# A minibinder on the strand and flanking loops of a Derxia protein

The target was a translational machinery protein from Derxia, possibly a single domain of it. The surface covered by the 67-residue minibinder comprised a short serine-rich loop, a strand running into a second loop, and one face of a helix bearing histidine and lysines.

Target sequence: MTTFHAVVWLDHAQAHVLHFDADAADATHLKLRGKHARHPQQSDVNAFFADVGNALEDASEVLVTGSSGAAADFAAWARGHRPVLEKKIVGVETLAQPTDNQLVAHARKAFVKLDRFNGTPTPS

Starting binder: SRDEEIERIMAFLQARLPPDSLVVVTPSPDPGVANLSVDGAPPDVVRRLIAEAYADGVKLRFRNVPN

Computed backbone of the complex, before any changes:
């Protein structure tokens, strides 16, 4: 499935990546792994962020969401390590962990809102 | 910290809103303010709960924006 949009919800232990278009959505769930999972080191976090980045790289536009600070941390990591992906990030948001269905529904609304913000205003 | 303040208001609202409500926080150009949006709750209820969170000691200020 070729998709134009993806959304991720992450904290520093797990990520839910949803690719979607008008017709379908696919979910990938990722977890921070390694010998220090209870006390993760920066290298474990960087490897986890790389896994998330790999899951997102096929999308054309990406909404990054997460627990407080986590979305911003991933976006900052992408700026340093994945500049092509970073340019695709259209928003960075904090939200309590949603279900996959809530996340997709939110992302669909957010992309509509972002189109209004970045394009010609819709007449009211 | 700013992250702690954001988690505090999100927890405060989630505890007092319907369980299917979604609280969203986004950056604001003003570093003393964050944008806050709630899906699945009436705007009047959200405004009152934010004011209650301030009375409860939340220090970061939030602009309630439409989703």
């Amino acid at each position: 499935m070729t998709t134009f949009h993806a959304v991720v919800w992450l904290d520093h232990a797990q990520a839910h990546v949803l690719h979607f278009d008008a017709d379908a959505a696919d979910a990938t769930h990722l977890k921070l792994r390694g010998k220090h999972a209870r006390h993760p080191q920066q290298s474990d976090v960087n490897a986890f962020f790389a896994d998330v980045g790999n899951a997102l790289e096929d999308a054309s536009e990406v909404l990054v969401t997460g627990s407080s600070g986590a979305a911003a941390d991933f976006a900052a990591w992408a700026r340093g390590h994945r500049p092509v992906l970073e340019k695709k990030i259209v928003g960075v948001e904090t939200l309590a962990q949603p279900t996959d269905n809530q996340l997709v529904a939110h992302a669909r609304k957010a992309f509509v809102k972002l189109d209004r913000f970045n394009g010609t205003p819709t007449p009211s | 910290s700013r992250d702690e303040e954001i988690e505090r208001i999100m927890a405060f609202l989630q505890a007092r809103l319907p369980p299917d409500s979604l609280v969203v926080v986004t950056p604001s150009p003003d570093p003393g303010v964050a944008n806050l949006s709630v899906d699945g709750a009436p705007p009047d209820v959200v405004r009152r709960l934010i004011a209650e969170a301030y009375a409860d000691g939340v220090k970061l200020r939030f602009r309630n924006v439409p989703n």

In the starting complex, binder D3, I6 and E7, on the first helix, gathered around target S68. Binder V25 formed a backbone hydrogen bond with T94 of the target strand, flanked by packing from binder M10, L22, V24 and T26. Binder D39 made a salt bridge with K109 on the target helix.

All structures and effects described here were computed, not measured in experiments. Each design was made from, and compared with, the best binder so far, called the template.

## The first helix against the target's strand and serine loop

The substitution M10L was predicted to stabilize the complex greatly. Methionine had spread across target T94, L95 and A96, whereas leucine packed on L95 alone. Breadth of contact therefore did not explain the gain; a branched, less flexible side chain may have fitted this nonpolar spot at a lower conformational cost. This design became the template.

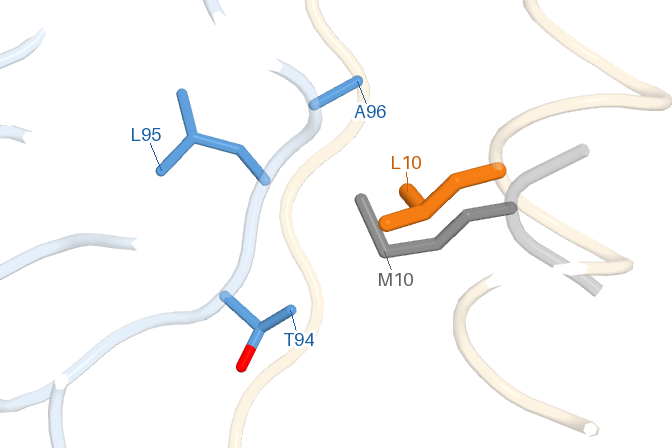
M10L beside target T94, L95 and A96, with the old side chain gray, the new one orange and the target's residues blue. The close-ups each come from a single predicted structure, whose polar contacts are dashed; only those that persist from model to model count as bonds in the text.

With I6T/E7H/L10Q/L22E, computed binding went down steeply, and the binder could not be placed reliably. In the template, I6 and E7 had engaged target S68, L10 had touched target L95, and L22 had rested on target L95 and H106. Exchanging three hydrophobic side chains for polar ones plausibly weakened the packing, although no single substitution could be blamed.

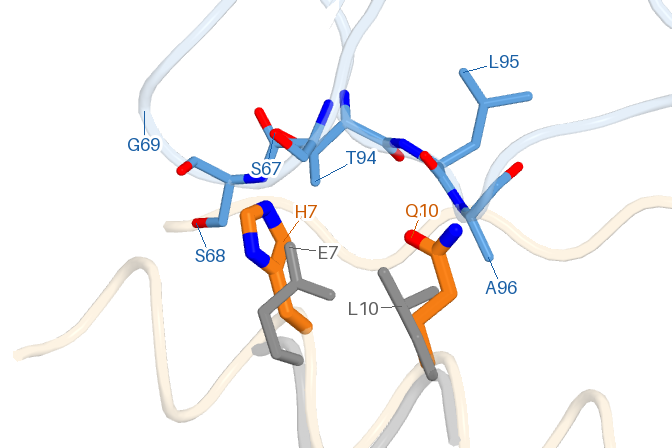
E7H and L10Q, overlaid on the template's pose, near target S67 to G69 and T94 to A96.

The predicted effect of E7V alone was strongly negative. Glutamate had packed on target S68 and hydrogen bonded to its backbone, but the short, nonpolar valine only grazed that residue. Binder I6 also lost its packing there, and a new backbone hydrogen bond between binder D3 and the serine did not compensate. The loop appeared to need an acceptor with glutamate's reach.

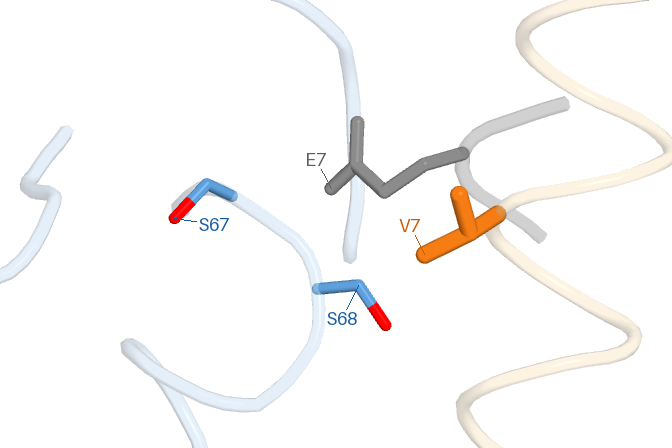
E7V next to target S67 and S68.

## The binder's first strand and the loop before it

D3E/L22F/V24M/D39N was predicted to destabilize the complex severely, leaving no dependable model of the interface. The substitutions lengthened the partner of target S68, enlarged two residues packed against target H106, and removed the charge that had paired with target K109. Crowding or the loss of that salt bridge could have contributed.

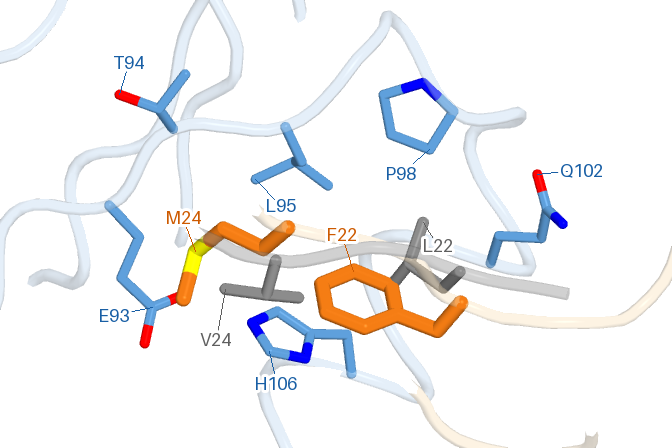
V24M and L22F, superimposed on the template's pose, among target E93, L95, Q102 and H106.

Computed binding also fell sharply for L22F/P66I, and the binder's position was again uncertain. Binder P66 had only brushed target K113, while L22 had sat against target L95 and H106. A phenyl ring too bulky for that space was a reasonable suspect, but the loss of proline's backbone constraint could not be excluded.

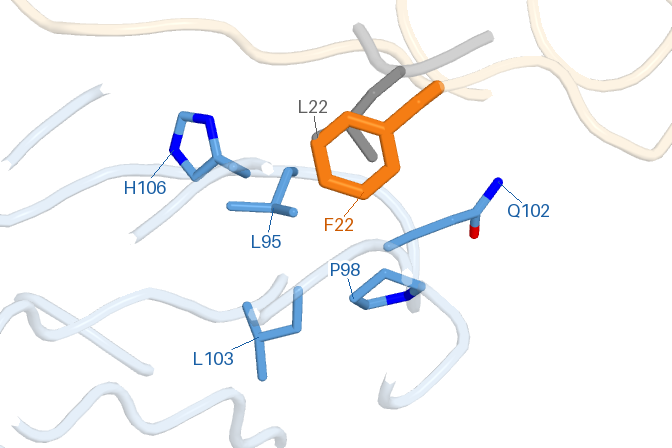
L22F beside target L95, P98, Q102, L103 and H106.

For D3K/E7N/V24H/V25Y, the predicted effect was large and negative. No trustworthy arrangement emerged to compare with the template, in which D3 and E7 had hydrogen bonded to target S68, V24 had packed on target E93 and H106, and V25 had paired with target T94. Valines favor strand geometry, so two large rings in their place may have disturbed the pairing just as the serine loop lost both acidic partners.

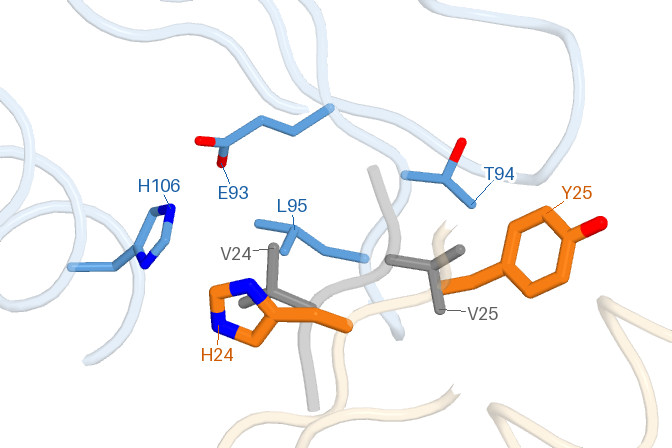
V24H and V25Y along target E93, T94, L95 and H106.

The single substitution V24G was predicted to destabilize the complex markedly. Valine's packing on target E93 and H106 gave way to faint contact with target T94 and L95, and binder L10 and L22 both came off L95. Binder L22 instead met target P98 and Q102, and binder S21 gained a backbone hydrogen bond with Q102. The valine thus seemed to hold its neighbors in position as well as supplying its own contacts.

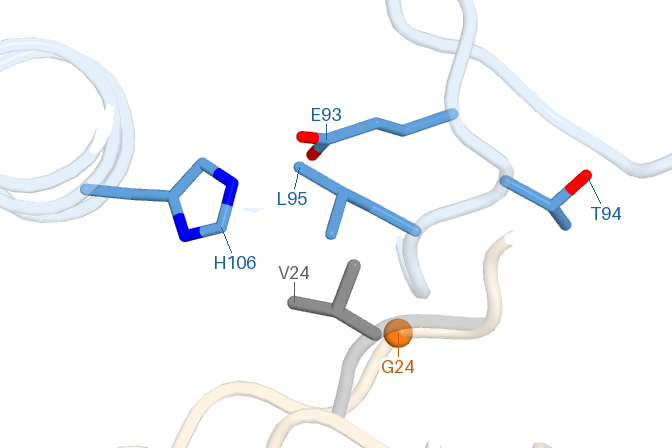
V24G opposite target E93, T94, L95 and H106.

Computed binding went up with I9L/L22I/V23P/P27A. Isoleucine 22 kept leucine's contact with target L95 and exchanged target H106 for Q102, while binder L10 added packing on target T94. Position 23 touched the target only lightly before and after, position 27 lost a marginal contact with target V92, and position 9 had no consistent partner. A subtle reseating against the strand may have helped, though the credit could not be divided. All four substitutions entered the template.

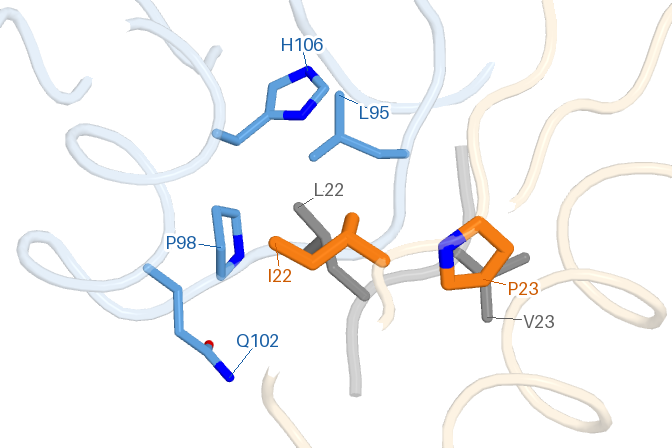
L22I and V23P near target L95, P98, Q102 and H106.

## The serine loop, the strand and the target's lysines

E7D/L10K had a strongly negative predicted effect, with no well-defined binding mode. Aspartate retained the charge of E7 but, being one carbon shorter, may have fallen short of the backbone of target S68. Lysine brought a charge to the spot where L10 had packed on target T94 and L95, which could have been costly to bury.

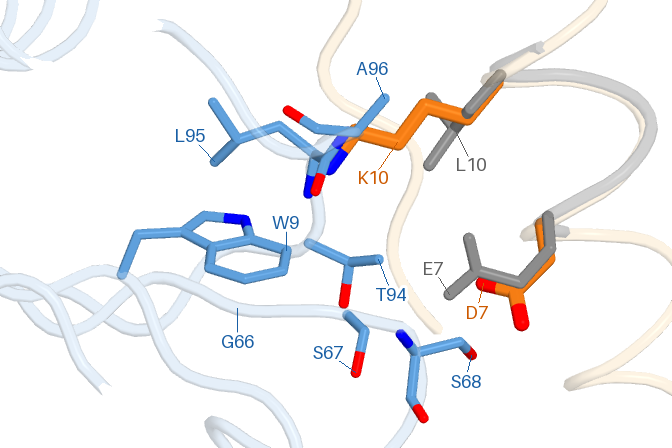
L10K and E7D, overlaid on the template's pose, with target G66 to S68 and T94 to A96.

D3K/E7F was predicted to destabilize the complex substantially. Lysine 3 still packed on target S68, with a backbone hydrogen bond replacing the bond made by aspartate. Phenylalanine 7, however, had no lasting contact with the target. Together with E7V, this pointed toward the missing glutamate, although the charge reversal at position 3 may have added to the loss.

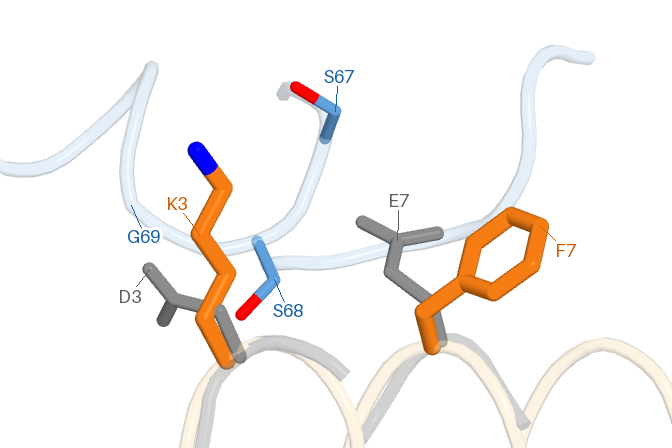
D3K and E7F facing target S67, S68 and G69.

Under E7H/D39M, computed binding dropped a long way. Histidine 7 failed to maintain the glutamate's contacts with target S68. Binder D39, which in this template formed salt bridges with both target K109 and K113, became a methionine that merely packed on K109. Binder D20 acquired a backbone hydrogen bond with that lysine, apparently too little to replace two polar anchors.

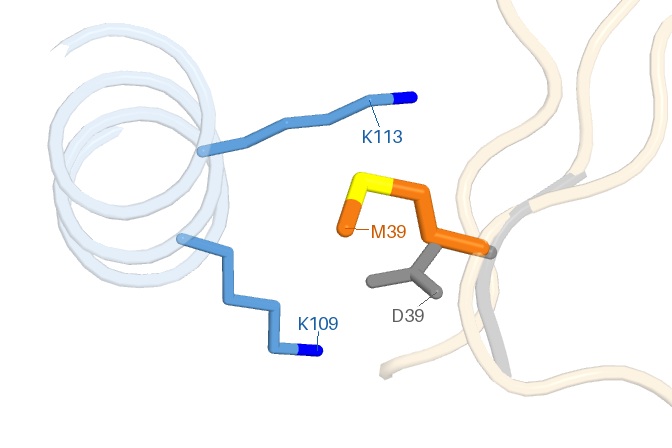
D39M beside target K109 and K113.

The predicted effect of L10H/V25L was heavily negative, and the model gave no settled orientation for the binder. A polar ring replaced the leucine lying on target T94 and L95, which may have spoiled the fit. The bond from V25 to target T94 used the backbone, so leucine could in principle have made it, but its weaker preference for strands might also have mattered.

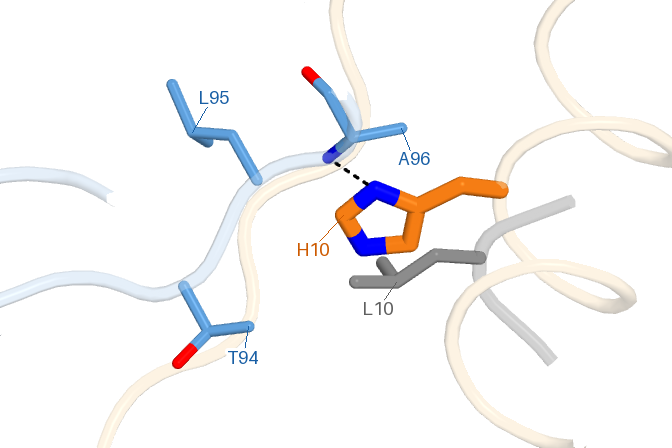
L10H against target T94, L95 and A96.

I6T/V45E was predicted to destabilize the complex. Threonine 6 still packed on target S68, as isoleucine had, and position 45 on the binder's second helix made no regular contact with either side chain. The contacts left the decline unexplained; less nonpolar surface at position 6 or an effect on the binder's fold was possible.

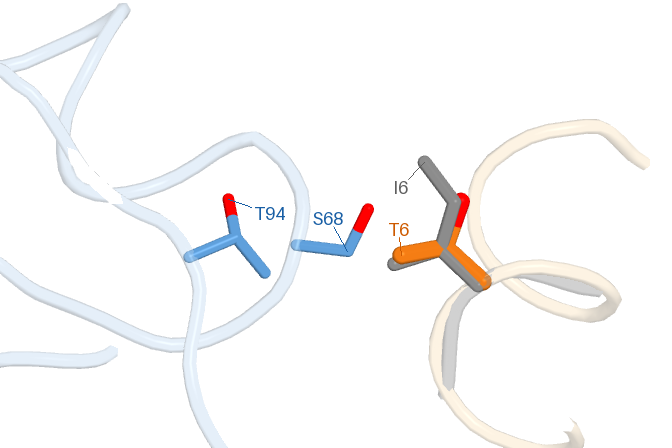
I6T near target S68 and T94.

Computed binding went far down for D3L/E7D/L10N/P19L, whose placement on the target was unreliable. The substitutions removed or shortened the acidic groups at target S68 and made the contact with target T94 and L95 polar. They also replaced a loop proline whose backbone had hydrogen bonded to target Q102. With so many sites altered, the cause could not be assigned.

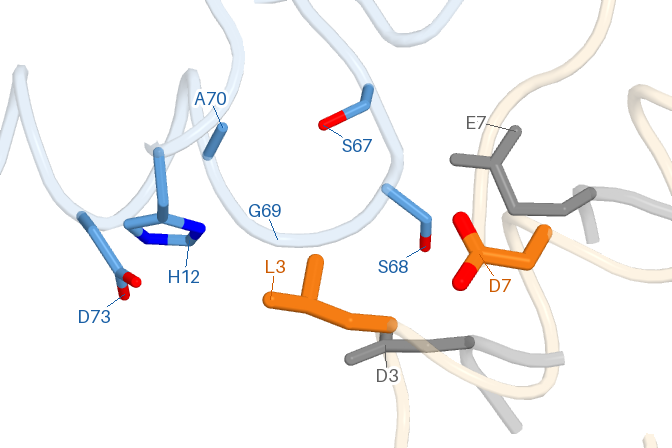
D3L and E7D, laid over the template's pose, near target H12, S67 to A70 and D73.

## The binder's termini and first helix

The pair D3Q/N67R had a negative predicted effect. Binder N67 had scarcely touched target K113, whereas arginine formed a backbone hydrogen bond with it, a salt bridge with target E93 and a hydrogen bond with target H106. Meanwhile, glutamine 3 packed on target S68 without aspartate's hydrogen bond, and binder T26 lost its packing on E93. New polar contacts from a flexible chain end evidently did not outweigh the costs of the pair.

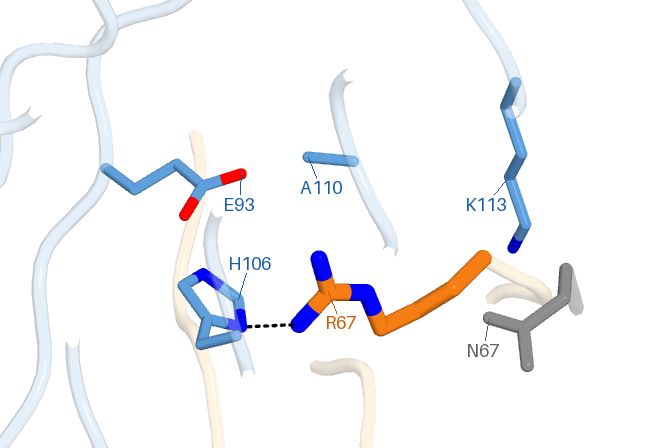
N67R among target E93, H106, A110 and K113.

R2A/F12H was predicted to stabilize the complex. Neither position on the first helix had a persistent contact with the target, before or after, so the interface offered no direct explanation. Any benefit was presumably indirect, perhaps through the helix's conformation or charge. Both substitutions were carried forward.

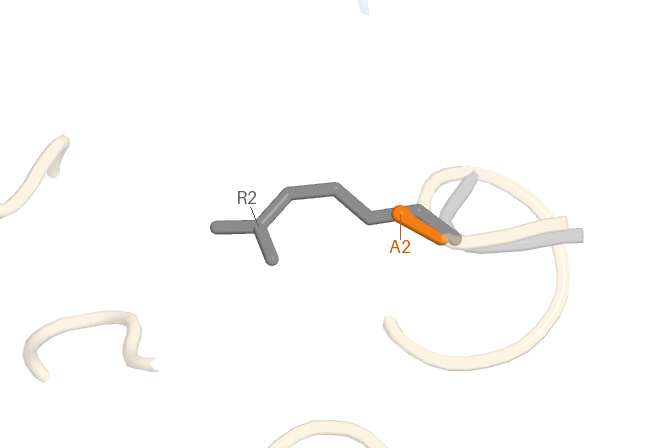
R2A, with no target residue close enough to be drawn.

With E5D/Q14K, computed binding went up. Position 5 stayed clear of the target, but lysine 14 hydrogen bonded to the backbone of target Q97, where glutamine had made no steady contact. The long side chain and its amino group were well suited to reaching a loop carbonyl. That bond was the likelier source of the gain, although it was not tested separately, and the pair joined the template.

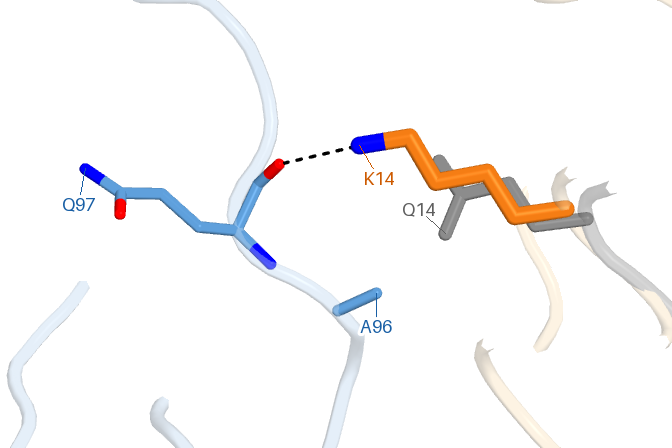
Q14K beside target A96 and Q97.

For I6K, computed binding went down. Lysine packed on target S68 just as isoleucine had, so no lost contact accounted for the result. As with the design containing threonine here, a branched hydrocarbon may simply have suited the site better than a side chain with a polar group.

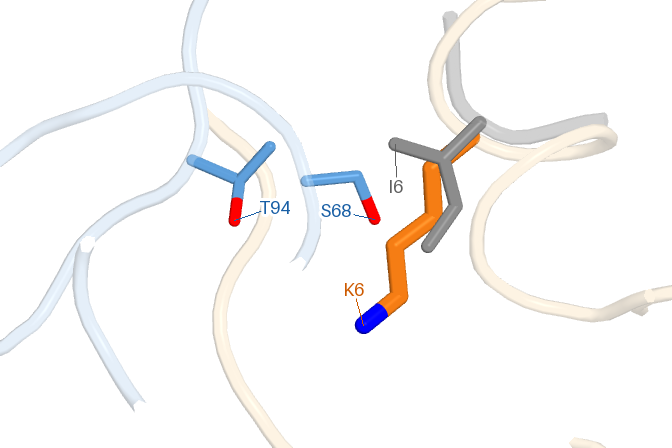
I6K near target S68 and T94.

## The interface as a whole

The best design was the template completed by E5D/Q14K, which also carried M10L, I9L/L22I/V23P/P27A and R2A/F12H. Its predicted binding was far stronger than that of the starting binder, and its interface was modelled with confidence.

Final binder: SADEDIERLLAHLKARLPPDSIPVVTASPDPGVANLSVDGAPPDVVRRLIAEAYADGVKLRFRNVPN

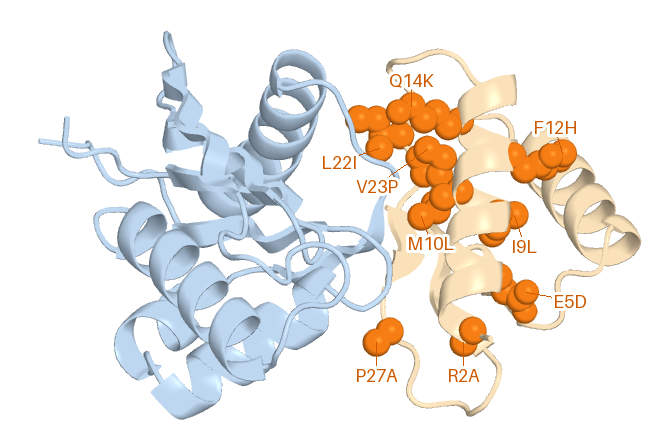
The whole final complex, with the target pale blue, the binder pale orange and the side chains that differ from the start as orange spheres.

At the target's serine loop, the predictions favored binder E7 bonded to the backbone of S68, supported by D3 and a hydrophobic I6. Every design that replaced E7 fared much worse. Along the target strand, they favored backbone pairing of binder V25 with T94, binder V24 and T26 against E93, and branched aliphatic residues, L10 and I22, on L95. Around this core, the preferred design offered binder K14 to the backbone of target Q97, the backbone of binder P19 to target Q102, and acidic binder D39 to target K109.

The predictions argued most directly against valine at binder position 7, glycine at 24 and lysine at 6. Combined substitutions also cautioned against polar residues at 10, aromatic bulk at 22, 24 and 25, and removing the charge at 39.